# A nanobody against a Chryseobacterium Lrp/AsnC regulator

The target is an Lrp/AsnC family transcriptional regulator from an unclassified Chryseobacterium, possibly just one domain of it.

Target sequence: MTVFAQIQLKEHQQKALLSFMNEASKISEVMECYHMTGAFDILLKVCVKDMEEYTAVISNKLSNLPFVGTIQSVFVLTEAKRELGYDIQ

Starting nanobody, numbered sequentially rather than by an antibody scheme: QVQLVESGGGLVQPGGSLRLSCAASGSLSDDTLHGWYRQAPGKQRELVAHIFAGVVTYYADSVKGRFTISRDNAKNTVYLQMNSLKPEDTAVYYCNEDRLLVVRKGRYVGGGGESWGQGTQVTVSS

All structures and binding outcomes here are computer predictions, not measurements.

## CDR2 and the target's strands

The first mutant changes the binder's Phe52 to Leu. In the starting design, our incumbent, this CDR2 ring rests on target Tyr34 and Leu43. Predicted affinity decreases, and no reliable pose emerges. Leucine is hydrophobic too, so the ring's flat shape may matter.

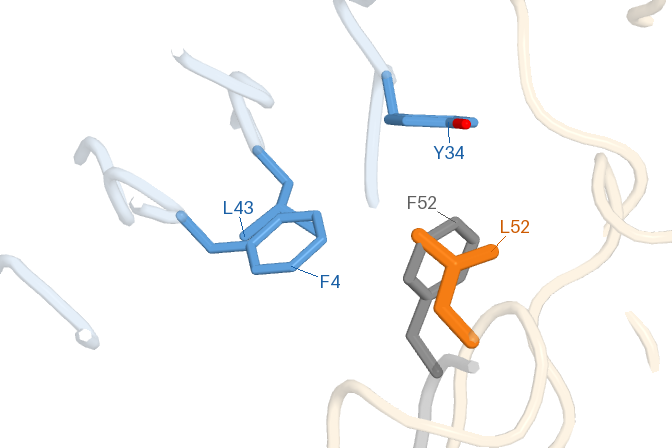
Phe52 to Leu near target Phe4, Tyr34 and Leu43, with the old side chain gray, the new one orange and target residues blue. These views use one predicted model apiece and draw its polar contacts as dashes; the discussion ignores those that don't recur across predictions.

Next, Phe52 to Trp puts a larger ring against the same residues. Predicted affinity decreases here too, with the binding mode uncertain. Aromatic character alone seems insufficient, perhaps because tryptophan is too bulky.

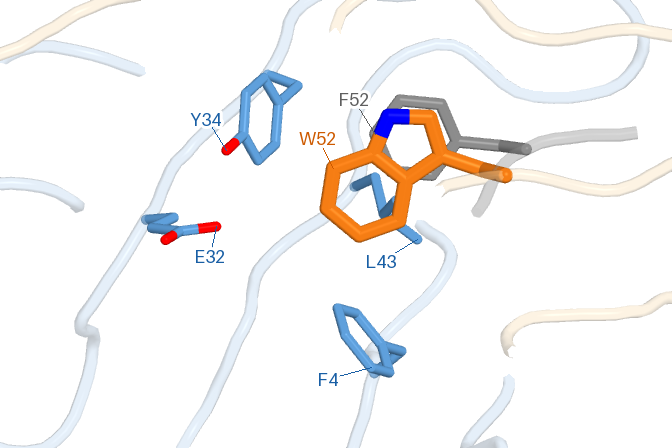
Phe52 to Trp near target Phe4, Glu32, Tyr34 and Leu43.

Phe52 to Val offers that patch a short, branched side chain. The result is a decrease in predicted affinity, again without a dependable pose. Together, these edits suggest a site that fits phenylalanine's size and shape.

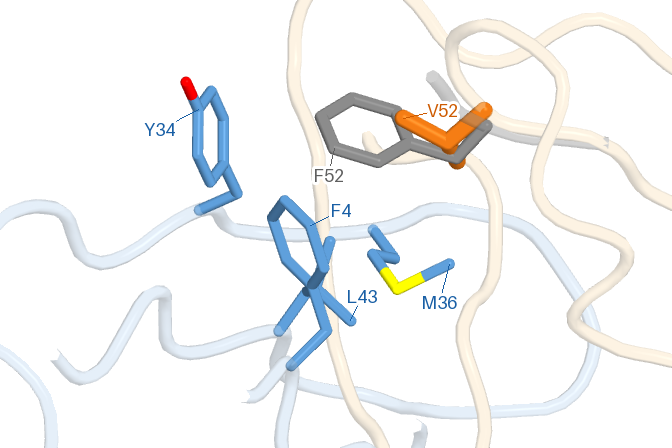
Phe52 to Val, overlaid on the incumbent's pose, near target Phe4, Tyr34, Met36 and Leu43.

## CDR1, CDR3 and the region around target Thr37

This mutant combines Asp30 to Thr in CDR1 with Asp98 to Glu and Glu114 to Asn in CDR3. Asp30 has no lasting target contact, Asp98 packs against and hydrogen-bonds to target Thr37, and Glu114 only grazes that threonine.

Predicted affinity increases, and the mutant becomes the incumbent. Glu98 retains the Thr37 contacts, adds a hydrogen bond to its backbone and reaches target Met36. Thr30 and Asn114 remain peripheral, while binder His50 and the backbone of binder Thr57 gain hydrogen bonds to target Gln6. Glutamate's extra reach is a plausible cause, but the edits' contributions cannot be separated.

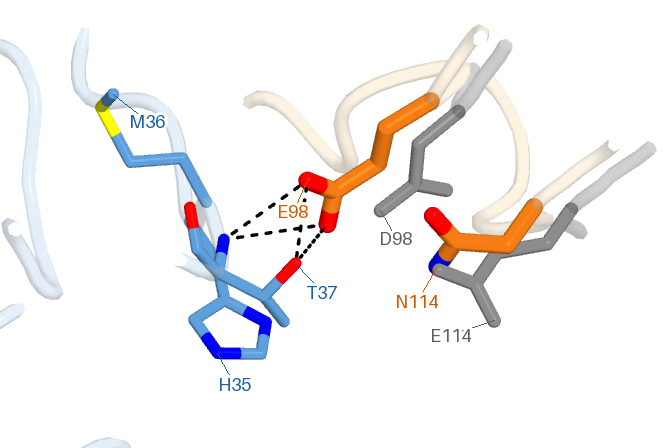
Asp98 to Glu and Glu114 to Asn near target His35, Met36 and Thr37.

Arg107 to Ile replaces a charged CDR3 residue that has no persistent contact with the target. Predicted affinity is essentially unchanged, so the incumbent stays. Ile107 is equally unengaged, which may explain the tolerance, although binder Tyr108 now meets target Met21.

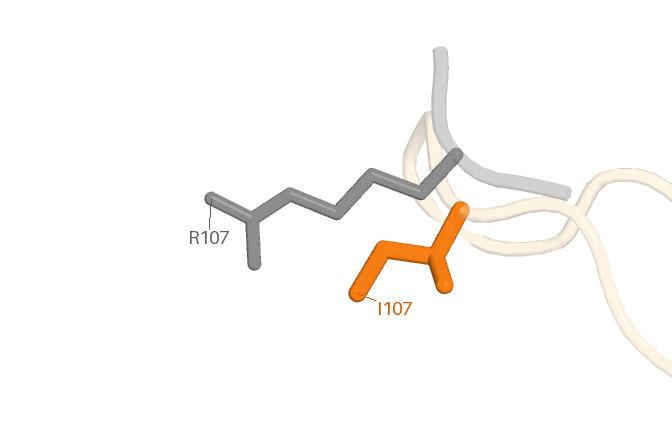
Arg107 to Ile, with no target residue close enough to draw.

## The surface around target Tyr34 and Met36

Phe52 to Leu returns, now in an incumbent whose ring touches target Phe4 as well as Tyr34 and Leu43. Predicted affinity decreases sharply, and the model cannot place the binder confidently. Leucine presumably cannot cover this aromatic-rich patch as phenylalanine does.

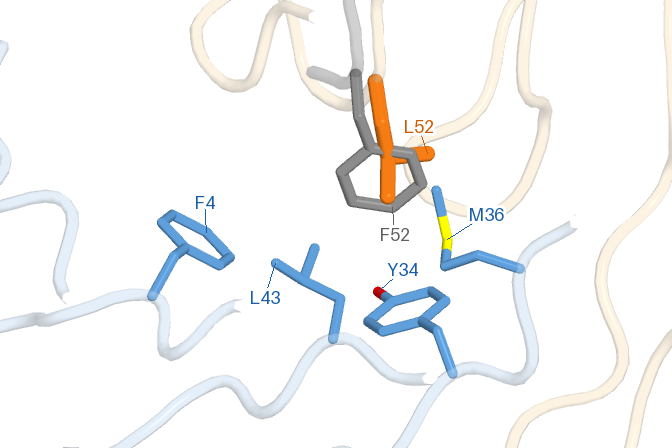
Phe52 to Leu near target Phe4, Tyr34, Met36 and Leu43.

Glu98 to Gly removes the side chain lying against target Met36 and hydrogen-bonding to Thr37. A large decrease in predicted affinity follows, with no trustworthy pose. Glutamate probably anchors CDR3, and glycine may also loosen the loop. This supports the importance of position 98 without proving that it caused the earlier gain.

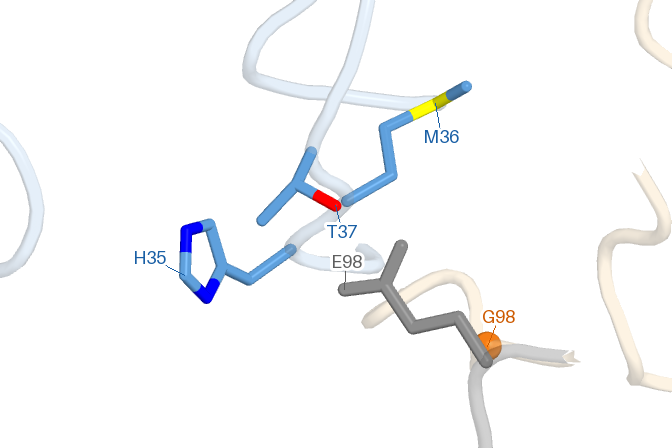
Glu98 to Gly, overlaid on the incumbent's pose, near target His35, Met36 and Thr37.

## The binder's loops and the target helix

Thr32 to Val swaps a hydroxyl for a methyl at a CDR1 position with no stable target contact. Predicted affinity increases, and the edit is carried forward. Val32 makes no steady contact either, but binder Val103 now packs against target Ser25, binder Arg104 hydrogen-bonds to target Tyr34, and binder Tyr108 reaches target Leu18. The effect seems indirect, perhaps through how the loops settle together.

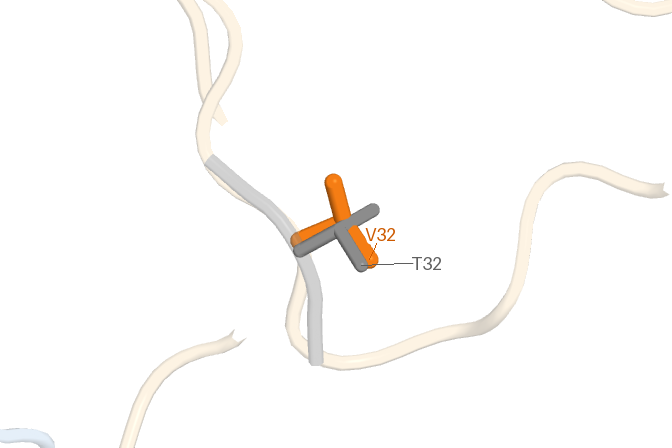
Thr32 to Val, with no target residue within drawing range.

In CDR3, Tyr108 to His alters a ring that lies on Leu18 and Met21 of the target helix. This time predicted affinity decreases. His108 holds no steady contact, and binder Asp31 sits near the like-charged target Glu32. A smaller, more polar ring probably suits the hydrophobic helix face less well.

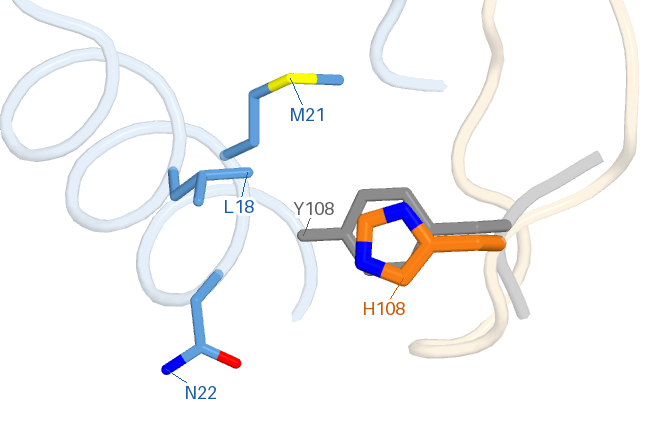
Tyr108 to His near target Leu18, Met21 and Asn22.

Next door, Val109 to Thr adds a hydroxyl to a residue with no regular target contact. Predicted affinity increases greatly, making this the new incumbent. Thr109 also stays off the target. Binder Val103 gains packing against target Cys33, while binder Tyr108 leaves target Leu18. These small shifts do not explain so large a gain.

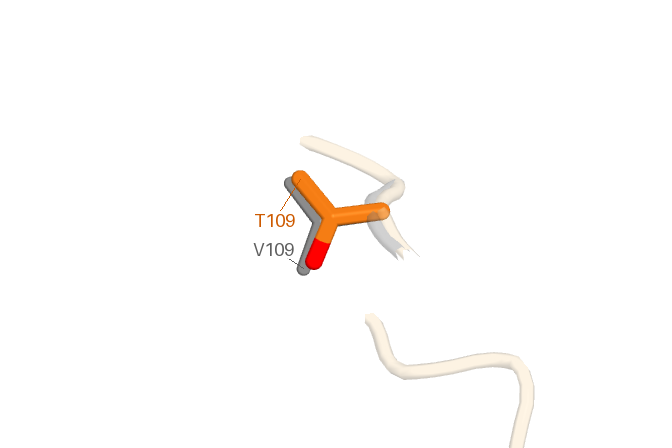
Val109 to Thr, with no target residue near enough to show.

## The strand from target Cys33 to Thr37

Leu33 to Tyr enlarges a CDR1 side chain that rests on target Met36. Predicted affinity decreases steeply. Tyr33 keeps that contact and even hydrogen-bonds to the backbone of target Gly38. However, binder Glu98 loses target Met36, and binder Val103 loses target Met21 and Ser25. The ring may displace its neighbors, costing more than the new bond provides.

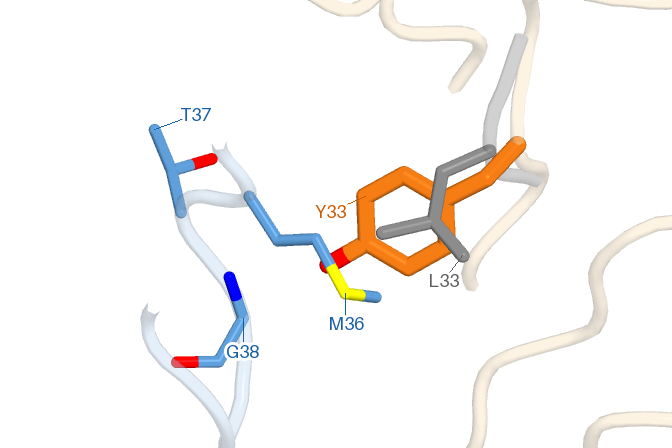
Leu33 to Tyr near target Met36, Thr37 and Gly38.

Leu101 to Phe edits a CDR3 residue that touches target Met21 and pairs its backbone with that of target His35. The mutant shows a large decrease in predicted affinity. Phe101 preserves both interactions, but binder Val103 loses its packing against target Met21, Ser25 and Cys33. The added bulk probably pushes Val103 out of place.

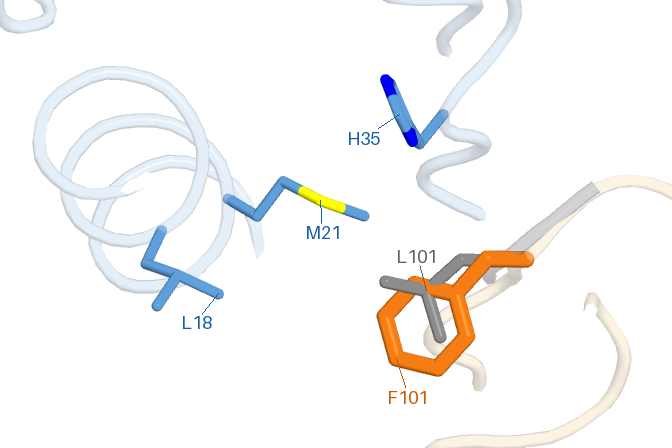
Leu101 to Phe near target Leu18, Met21 and His35.

The next mutant joins Ala53 to Lys and Gly54 to Trp in CDR2 with Leu100 to Val in CDR3. Ala53 packs against target Tyr86, Gly54 brushes it, and Leu100 covers target Tyr34 and Met36.

Predicted affinity decreases substantially. Lys53 only skims target Glu32 and Tyr34, Trp54 meets target Val76, and Val100 keeps leucine's partners. Binder Phe52 gains target Met36, but binder Asp31 loses target Tyr34 and binder His50 loses its bond to target Gln6. Larger CDR2 residues may shift the binder, though no single edit can be blamed.

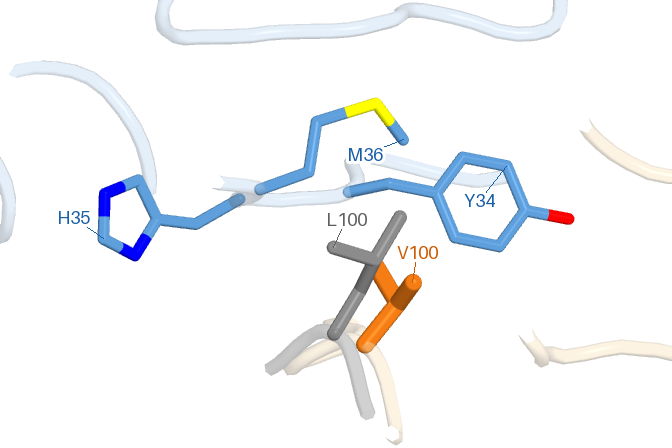
Leu100 to Val near target Tyr34, His35 and Met36.

## CDR3 between helix and strand

Tyr108 to Gly removes a side chain that, in this incumbent, lies against target Met21 and hydrogen-bonds to target Asn22. There is a large decrease in predicted affinity. Gly108 makes no lasting contact, and binder Val103 loses target Cys33, although binder Thr30 picks up target Tyr86. As with histidine, the likely cost is losing tyrosine's hold on the helix.

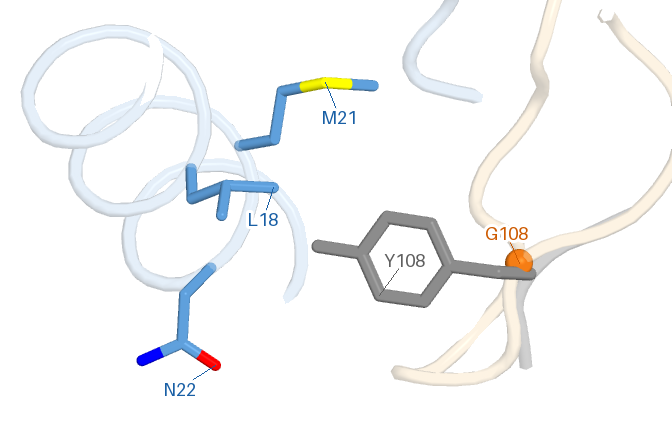
Tyr108 to Gly near target Leu18, Met21 and Asn22.

Val102 to Tyr puts a ring where valine sits against target Tyr34. Predicted affinity decreases markedly. Tyr102 still touches Tyr34, but binder Asp31 and Arg104 lose their hydrogen bonds to it, and Asp31 its packing too. A compact residue here probably leaves room for those partners.

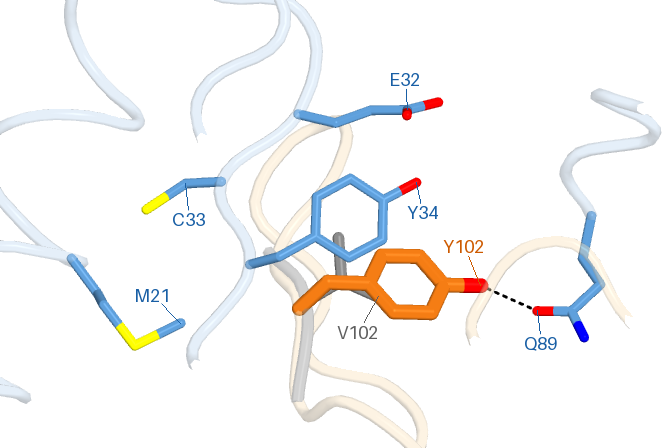
Val102 to Tyr near target Met21, Glu32, Cys33, Tyr34 and Gln89.

## The region around target Gln6

Tyr58 to Ile replaces a CDR2 ring lying on Ala39 and Phe40 of a target loop. Predicted affinity decreases by a wide margin. Ile58 retains Phe40 but trades Ala39 for target Gln6. Binder His50 and Val56 lose their Gln6 contacts, and His50 replaces binder Leu47 against target Gly38. The flat ring may be needed to keep this region aligned.

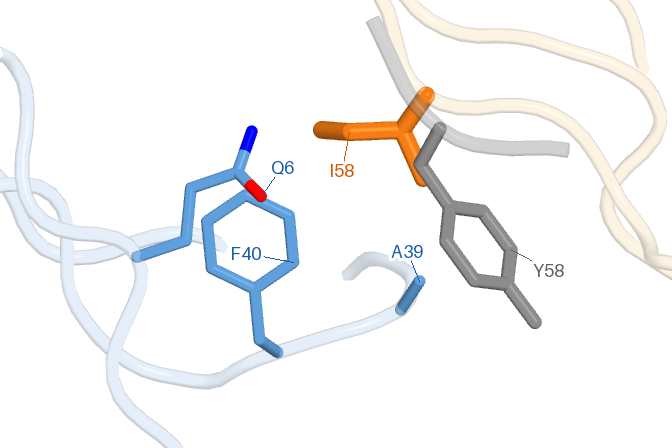
Tyr58 to Ile near target Gln6, Ala39 and Phe40.

Another mutant combines Leu33 to Val, Thr57 to Gly and Asn114 to Arg. Leu33 contacts target Met36, the Thr57 backbone hydrogen-bonds to target Gln6, and Asn114 lightly touches target Thr37. Predicted affinity decreases heavily, and no convincing pose remains. Shorter reach, a looser backbone or a bulky new charge could each contribute.

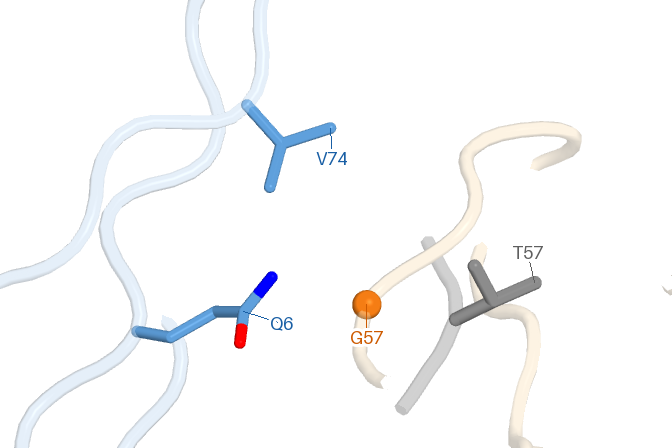
Thr57 to Gly near target Gln6 and Val74.

## What the target asks of a binder

The best design carries Asp30 to Thr, Thr32 to Val, Asp98 to Glu, Val109 to Thr and Glu114 to Asn. Its interface is modelled with confidence, and its predicted affinity is far above the starting design's.

Final sequence: QVQLVESGGGLVQPGGSLRLSCAASGSLSTDVLHGWYRQAPGKQRELVAHIFAGVVTYYADSVKGRFTISRDNAKNTVYLQMNSLKPEDTAVYYCNEERLLVVRKGRYTGGGGNSWGQGTQVTVSS

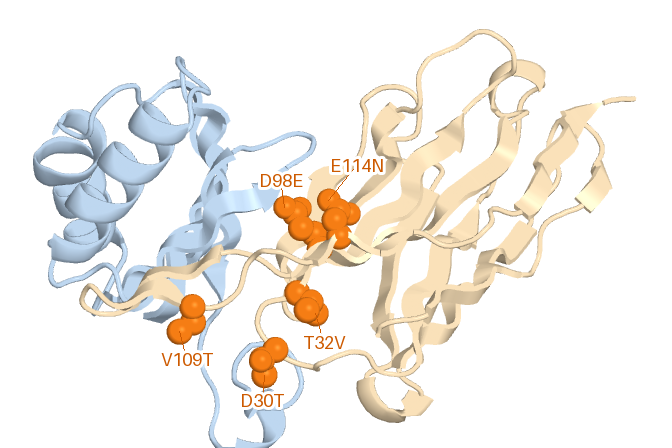
The final complex, with the target pale blue, the binder pale orange and the changed side chains as orange spheres.

The predictions favor a CDR3 that runs along the target's strand, with binder Leu101 and Val103 pairing their backbones with target His35 and Cys33. Aliphatic side chains suit binder positions 33, 101 and 102. Glutamate at binder position 98 reaches target Met36 and Thr37, while binder Arg104, never edited, forms a salt bridge with target Glu32.

They also favor specific rings on the binder: Phe52 on target Tyr34 and Leu43, Tyr58 on target Ala39 and Phe40, and Tyr108 on target Met21 and Asn22. Binder His50 and the Thr57 backbone supply hydrogen bonds to target Gln6. Away from direct contact, the binder fares better with valine at 32 and threonine at 109.

The predictions argue against replacing those aromatic residues at 52, 58 and 108, stripping the side chain from 98, or putting rings at 33, 101 or 102, where bulk appears to disturb neighboring contacts.